Student: What is the starting design, and how does it sit?

Tutor: It is a 64-residue minibinder against a bacterial response regulator with a CheY-like receiver domain and a winged-helix DNA-binding domain, possibly shown only in part. Every structure and change in binding here is predicted, not measured.

Student: These are the sequences.

Target: MVNLNECFLPLSNLPEVSMESVATKQILIIEDEANLRTVVQTCLETLAGWDVVQASSGQEGLLVAERERPDAILLDVMMPGMDGITFLQKMLANPELQAIPVIFLTAKVELTEPRKFLRLGVRGAIAKPFNPLTLHYQVATTLGWDSELG

Starting binder: MSRRDEEEYEELLEQLERVEKKLAGYPYGPWLAKFLREVYREMRRTGSRRLRRLMRRLLSAFLR

Predicted starting complex, target first:
């Protein structure tokens, strides 16, 4: 079991990377469950210093992505209404959005065919339940933002 | 640890207990409650100011 308590032990010399970036990252979380959106936003803002915007559906997510042009999207693939494939296809059809990296946030289990999503910009997946103390490390590592957090 | 820190930890524990009860009726409620409890435990164990700030913000967001 990877437990929540181990995320802070080895990094005592790196409490925050405050000297390097004036440009914070902006993350869009697309998730229909409000409590989960709250946890994601609060953890990413507090632990990474990122700006987080929310959407409660895939349709809202597309509108917010057009407006905000986030640096990355965390997408719950099991939302009512619009599945993750449909969301990705709509992003690909929009030249302004097609380059934005997407990370799946999924209750399971088997994102069984990650290869078929790679051409659509999916960069990885994070299982639900996730560890709120390490979510920002998982996002940064997946996206190659390691210098933002160490 | 200072007296003010201990008073704040006790206040946060009271808030955590209220949030845990509130979450019982929601999807993902039990695992969210478990995560919040683990954040609280880690905050107490390490004395981390970042975790204390996180705990305050999480609990405030759920109690609104």
């Amino acid at each position: 079991m990877v437990n929540l308590n181990e995320c802070f032990l080895p990094l005592s010399n790196l409490p925050e990377v405050s000297m390097e970036s004036v440009a914070t990252k902006q993350i869009l979380i697309i998730e229909d469950e409000a409590n989960l959106r709250t946890v994601v936003q609060t953890c990413l803002e507090t632990l990474a210093g990122w700006d987080v915007v929310q959407a409660s559906s895939g349709q809202e997510g597309l509108l917010v992505a057009e407006r905000e042009r986030p640096d990355a999207i965390l997408l719950d693939v099991m939302m009512p209404g619009m599945d993750g494939i449909t969301f990705l296809q709509k992003m690909l059809a929009n030249p302004e959005l097609q380059a934005i990296p997407v990370i799946f946030l999924t209750a399971k289990v088997e994102l069984t065919e990650p290869r078929k999503f790679l051409r659509l910009g999916v960069r990885g997946a994070i299982a639900k339940p996730f560890n709120p103390l390490t979510l920002h490390y998982q996002v940064a590592t997946t996206l190659g933002w390691d210098s933002e957090l160490g | 640890m200072s007296r003010r820190d201990e008073e704040e930890y006790e206040e946060l524990l009271e808030q955590l207990e209220r949030v845990e009860k509130k979450l019982a009726g929601y999807p993902y409620g039990p695992w969210l409650a478990k995560f919040l409890r683990e954040v609280y435990r880690e905050m107490r164990r390490t004395g981390s100011r970042r975790l204390r700030r996180l705990m305050r913000r999480l609990l405030s967001a759920f109690l609104r």

Tutor: The binder's third helix lies along the target helix spanning Asn35 to Leu47. Its second helix also reaches the target loop from Pro129 to Leu133. Each step modifies the best design so far.

Student: Does Trp31→Asp/Arg50→Ala improve binding?

Tutor: No, predicted binding is much worse. In helix two, Trp31 packs against target Leu36, Pro129 and Phe130, whereas Asp makes no lasting contact. In helix three, Ala50 loses arginine's hydrogen bond to the target's Leu47 backbone. The binder shifts, and either loss could contribute.

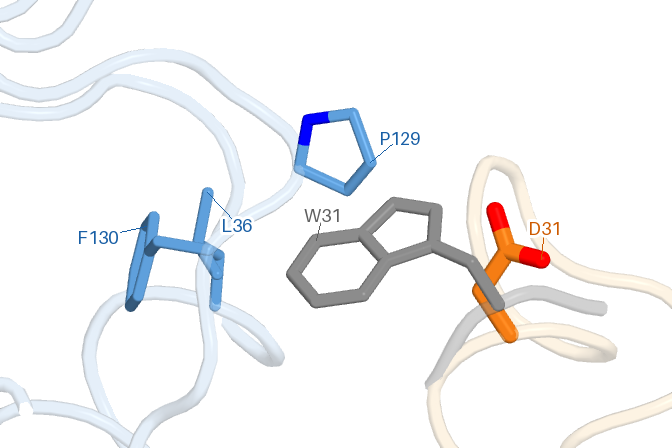
Trp31→Asp near target Leu36, Pro129 and Phe130, with the old side chain gray, the new orange and target residues blue. Here and below, any dashes link polar atoms that lie close in one sampled model; the text goes by what most predictions agree on, which may be fewer bonds.

Student: How does affinity change with Tyr28→Arg/Phe35→Ala?

Tutor: Predicted affinity holds steady, and neither replacement is kept. Loop residue Tyr28 hydrogen-bonds to target Lys128. Arginine instead forms a salt bridge with target Glu33 but brings positive charge near that lysine, so attraction and repulsion may cancel. In helix two, Ala35 still touches target Pro132.

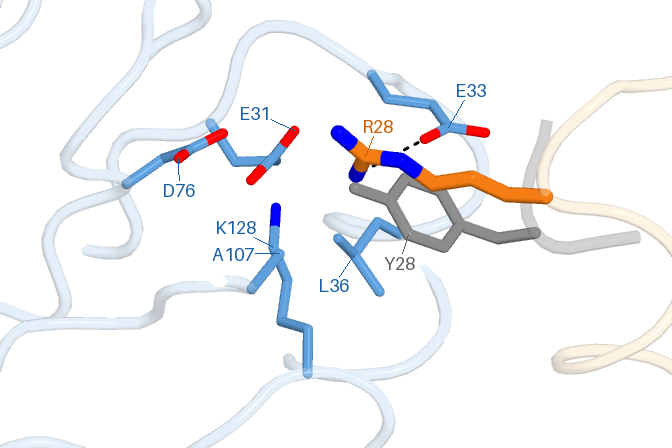
Tyr28→Arg near target Glu33 and Lys128.

Student: Should Arg57→Lys/Phe62→Tyr go into affinity maturation?

Tutor: No, it is predicted to undermine binding badly. Both sit in helix three. Lysine keeps the charge but loses arginine's salt bridge to target Glu45 and hydrogen bond to Thr46. Tyr62 hydrogen-bonds to the target's Asn35 backbone but gives up packing on Thr38 and Val39.

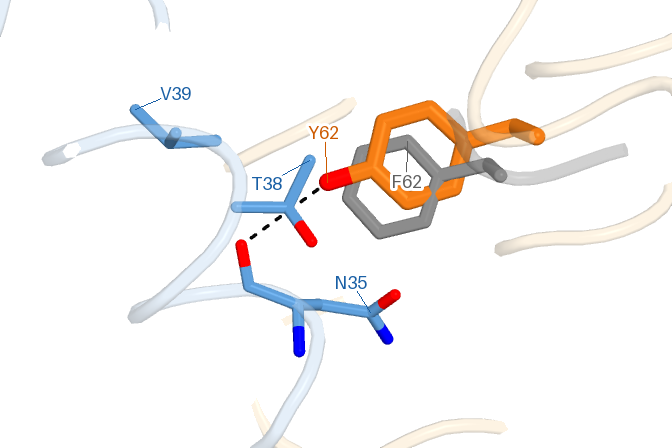
Phe62→Tyr near target Asn35, Thr38 and Val39.

Student: Would Tyr28→Phe/Phe62→Ile be an upgrade?

Tutor: No, a large predicted downgrade. Without a hydroxyl, Phe28 cannot hydrogen-bond to target Lys128, and Ile62 only grazes target Asn35 and Val39. The binder shifts, perhaps because both contacts loosen together.

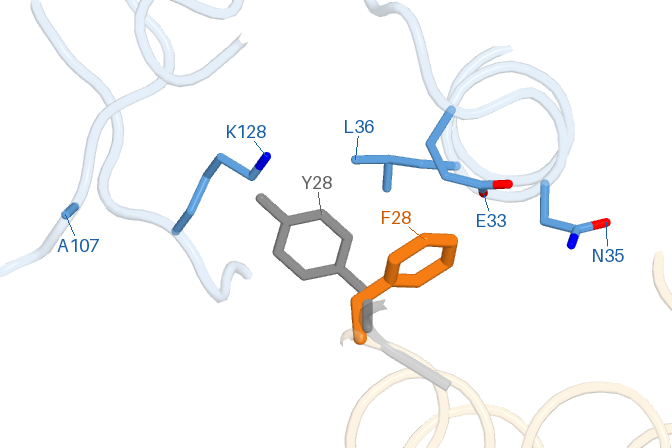
Tyr28→Phe near target Glu33 and Lys128.

Student: Is Arg45→Lys/Leu54→Tyr likely to gain or lose affinity?

Tutor: It is expected to lose a great deal, and the complex cannot be placed reliably. Arg45, in helix two, has no stable target contact. Leu54, in helix three, nestles against target Thr42, Cys43, Thr46 and Leu47, so a poorly fitting tyrosine is the likelier cause.

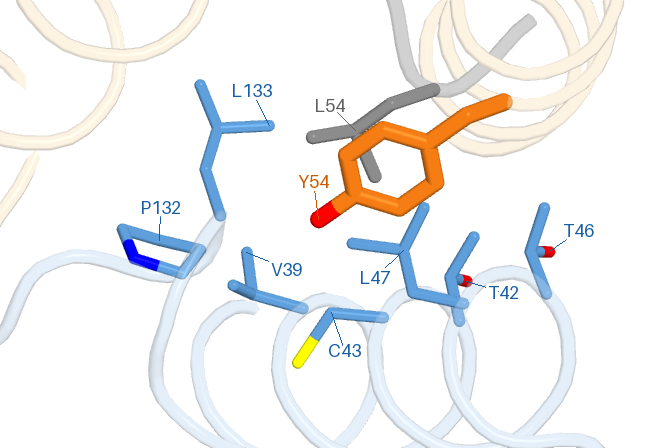
Leu54→Tyr near target Thr42, Cys43, Thr46 and Leu47.

Student: Leu32→Tyr/Phe62→Ser would impair recognition. True?

Tutor: True, severely so in the prediction. Leu32, in helix two, and Phe62 both lean on target Asn35 and Val39. Neither replacement holds a contact, and the binder moves. Tyrosine may be too bulky here, and serine too small and polar.

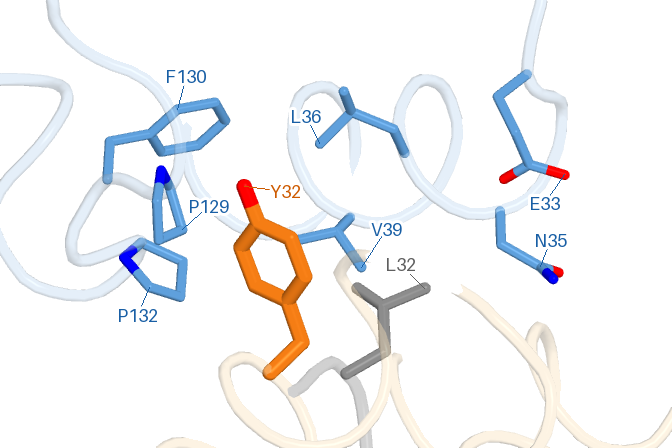
Leu32→Tyr near target Asn35 and Val39.

Student: Does Phe35→Tyr/Leu58→Ile improve binding?

Tutor: No, modelled binding is far worse. Tyr35 spreads from target Pro132 across Pro129 to Asn131. However, Ile58 in helix three loses target Val39, and binder Tyr28 loses its hydrogen bond. Wider loop contact apparently does not compensate.

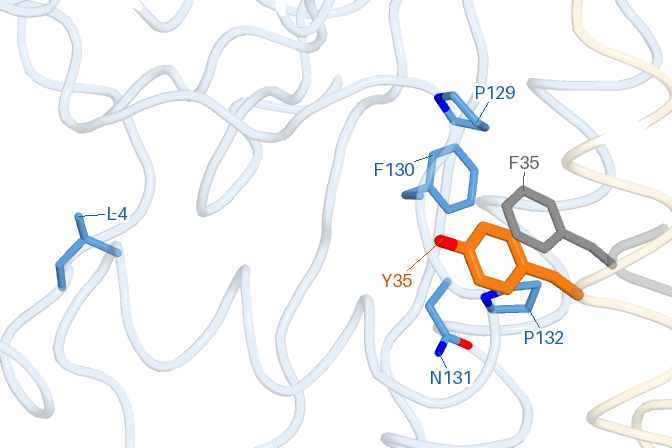
Phe35→Tyr beside target Pro129 to Pro132.

Student: What happens to affinity with Phe35→Gln/Phe62→Leu?

Tutor: Predicted affinity rises, making this the best design so far. Gln35 still rests on target Pro132, and Leu62 on target Asn35, Thr38 and Val39. Smaller side chains may fit more comfortably, but the contacts do not explain the gain.

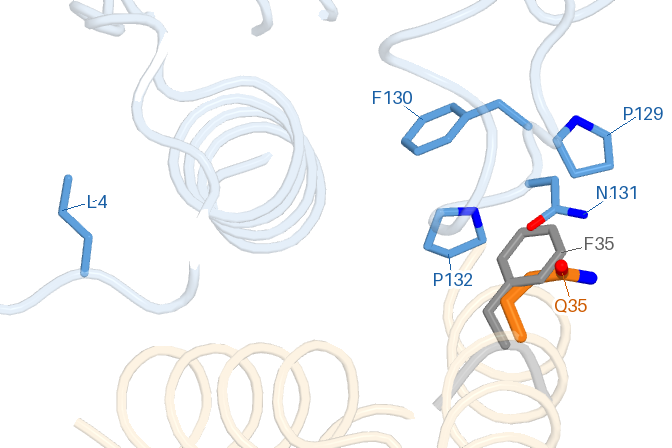
Phe35→Gln near target Phe130, Asn131 and Pro132.

Student: Should Tyr26→His/Arg50→Asn go forward?

Tutor: No, it is expected to weaken binding greatly. Loop position 26 only brushes target Glu33 and Asn35 either way. The shorter Asn50 loses both the hydrogen bond and the packing at target Leu47, the more plausible cause.

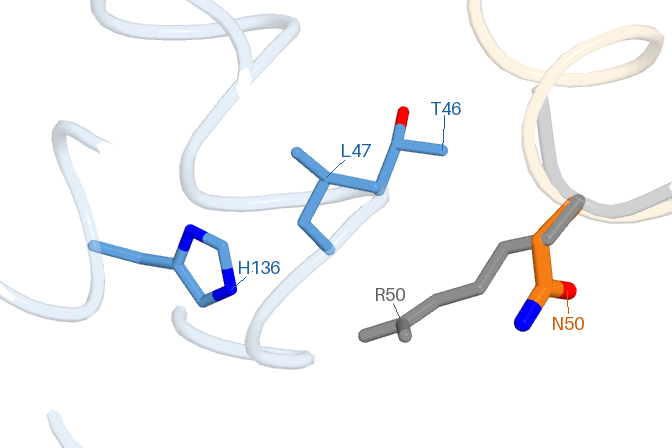
Arg50→Asn near target Thr46 and Leu47.

Student: Suppose someone swaps in Arg57→His/Leu62→Phe. An upgrade?

Tutor: No, a steep computed downgrade. His57 keeps the hydrogen bond to target Thr46, but this shorter, mostly neutral side chain loses the Glu45 salt bridge. Phe62 touches the same residues as leucine, so its share is unclear.

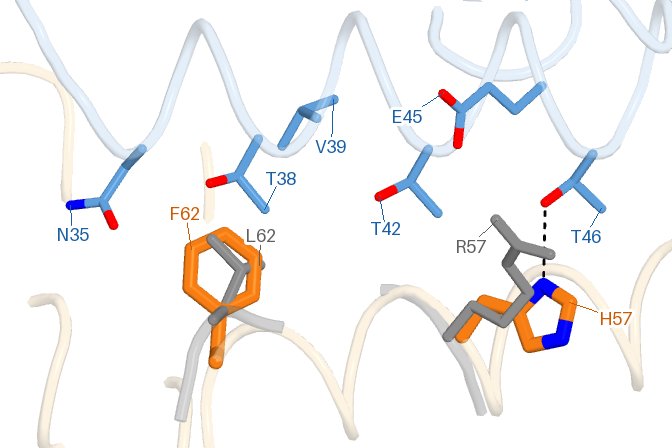
Arg57→His/Leu62→Phe near target Asn35, Val39, Glu45 and Thr46.

Student: Would Trp31→Asp/Leu62→Phe gain or lose affinity?

Tutor: It is predicted to lose heavily. Asp31 retains only target Pro129 from tryptophan's hydrophobic patch, while Phe62 keeps leucine's partners. Both steps restoring phenylalanine fare poorly, hinting that leucine suits position 62, though neither isolates it.

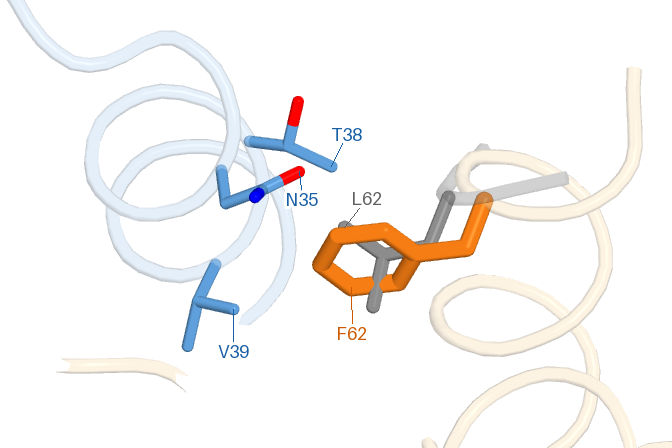
Leu62→Phe near target Asn35, Thr38 and Val39.

Student: Leu54→Asn/Arg57→Ser would impair recognition. True?

Tutor: True, predicted recognition suffers greatly, and no dependable binding arrangement emerges. Asparagine probably suits the patch around target Cys43 and Leu47 poorly, and serine cannot replace arginine's long, charged reach to target Glu45.

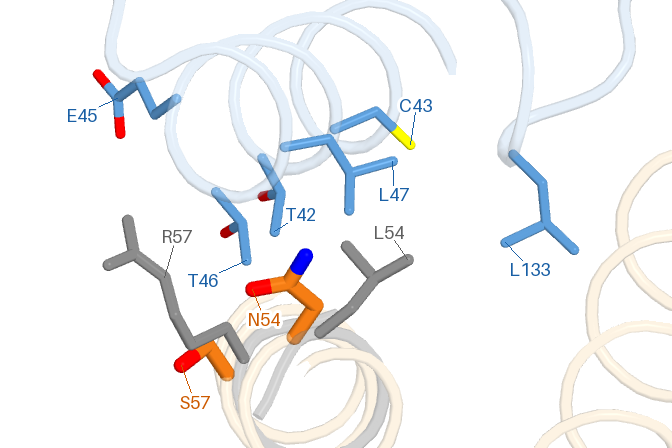
Leu54→Asn/Arg57→Ser, laid onto the earlier design's pose, near target Cys43, Glu45, Thr46 and Leu47.

Student: Does Leu23→Tyr/Tyr26→Asn improve binding?

Tutor: No, predicted binding is worse. In helix one, Tyr23 adds a hydrogen bond to leucine's packing on target Asn35, while position 26 stays peripheral. Binder Leu32 and Leu62 both lose target Val39, which may outweigh the new bond.

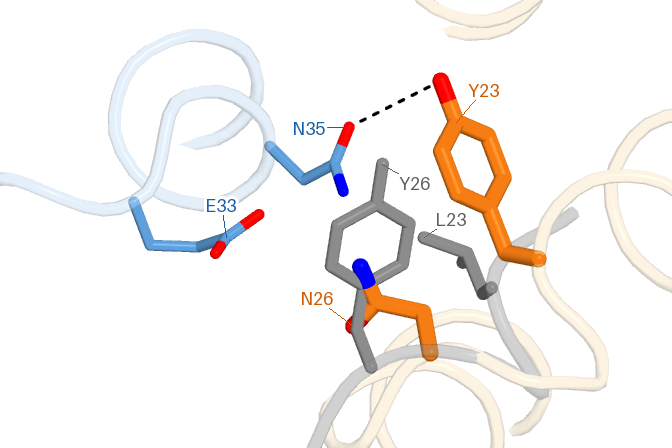
Leu23→Tyr/Tyr26→Asn near target Glu33 and Asn35.

Student: Describe the affinity change from Arg50→Ser/Leu58→Phe.

Tutor: Predicted affinity falls sharply. Phe58 adds target Cys43 to Val39 and Thr42, but Ser50 lets go of the target, and binder Glu42 loses target Leu133. The short serine or crowding by the ring could be responsible.

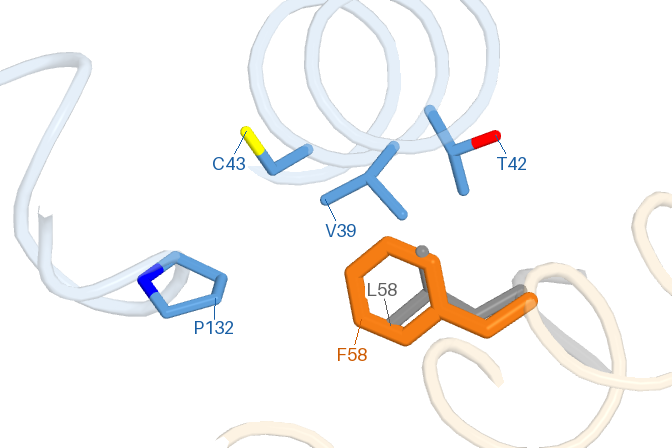
Leu58→Phe near target Val39, Thr42 and Cys43.

Student: Should Tyr26→Gln/Leu54→Trp be carried forward?

Tutor: No, it is predicted to harm binding considerably. Gln26 hydrogen-bonds to target Asn35. Trp54 hydrogen-bonds to target Thr42 and reaches Pro132 and Leu133, but leaves Leu47. Binder Leu23, Glu42 and Leu62 each lose a contact, suggesting that the large ring disturbs the wider fit.

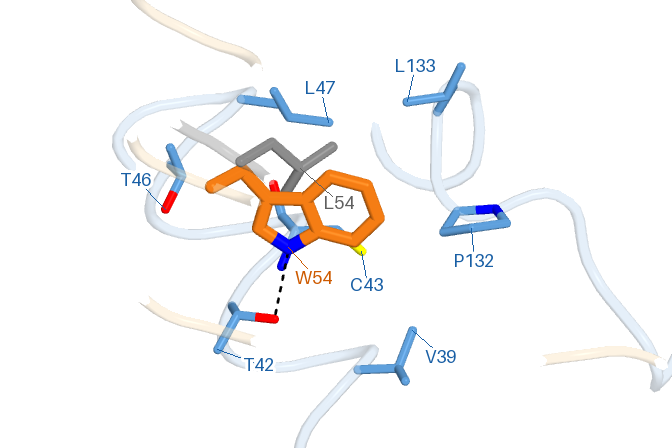
Leu54→Trp near target Thr42, Leu47, Pro132 and Leu133.

Student: Would swapping in Leu32→Ile/Arg50→Ile be an upgrade?

Tutor: Yes, a predicted upgrade, and now the best design so far. Ile32 keeps target Asn35 and Val39. Ile50 lightly touches target Thr46 and Leu47, so arginine's hydrogen bond is dispensable here. Binder Tyr28 regains target Glu33, while Leu62 loses Val39. A nonpolar side chain may suit the target's Leu47, but the contacts offer little explanation.

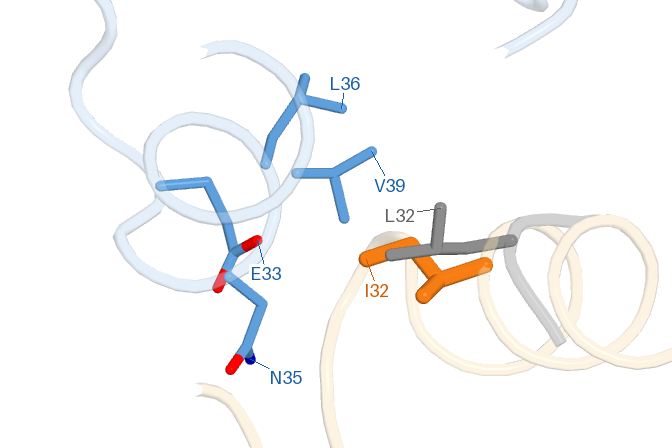
Leu32→Ile near target Asn35, Leu36 and Val39.

Student: Is Trp31→Asp/Glu38→Gln likely to gain or lose affinity?

Tutor: It is predicted to gain, and both replacements are kept. Asp31 again touches only target Pro129. In helix two, Glu38 has no persistent contact, whereas neutral Gln38 hydrogen-bonds to target Asn131 and packs against Leu133. Binder Gln35 also gains a hydrogen bond to the target's Phe130 backbone. These bonds may offset losing tryptophan. Since Asp31 also appears in two losing variants, its effect may depend on its neighbors.

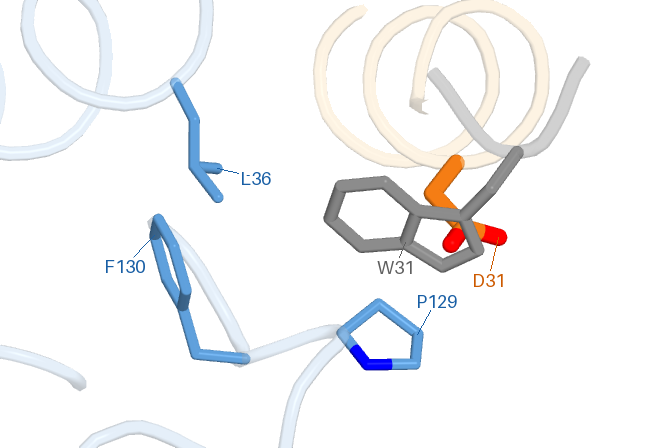
Trp31→Asp near target Leu36, Pro129 and Phe130.

Student: Which design is best overall?

Tutor: That last one, with a confidently modelled interface and far better predicted binding than the start. It carries Trp31→Asp/Leu32→Ile/Phe35→Gln/Glu38→Gln/Arg50→Ile/Phe62→Leu.

Final binder: MSRRDEEEYEELLEQLERVEKKLAGYPYGPDIAKQLRQVYREMRRTGSRILRRLMRRLLSALLR

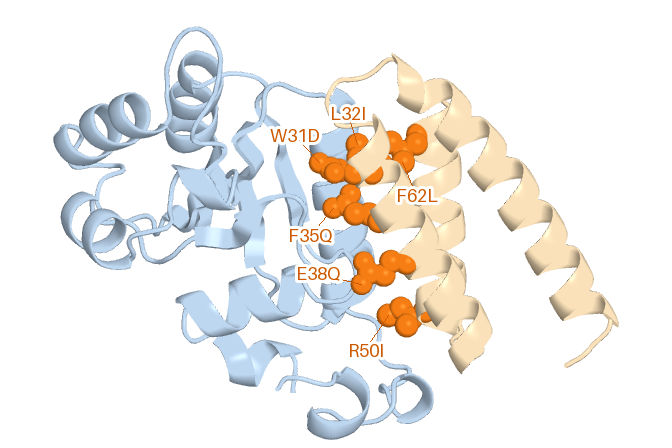
The final complex, with the target pale blue, the binder pale orange and side chains differing from the start as orange spheres.

Student: What does this target want from a binder?

Tutor: Along the target helix, the predictions favor medium-sized aliphatic side chains: binder Leu54 against target Cys43 and Leu47, Leu58 against Val39 and Thr42, and Leu62 against Asn35 and Thr38, flanked by Ile32 and Ile50. They also favor keeping Arg57, which hydrogen-bonds to target Thr46, and Tyr28 beside target Glu33. Facing the target loop, they favor neutral amides, with binder Gln35 bonding to the Phe130 backbone and Gln38 to Asn131.

Because the replacements come in pairs, individual credit is uncertain. Still, the predictions argue against aromatic rings at binder positions 32, 54 and 58, small or short polar residues at 50, and replacing Leu54 or Arg57. An extra hydrogen bond seems a poor trade when packing is lost along the target helix.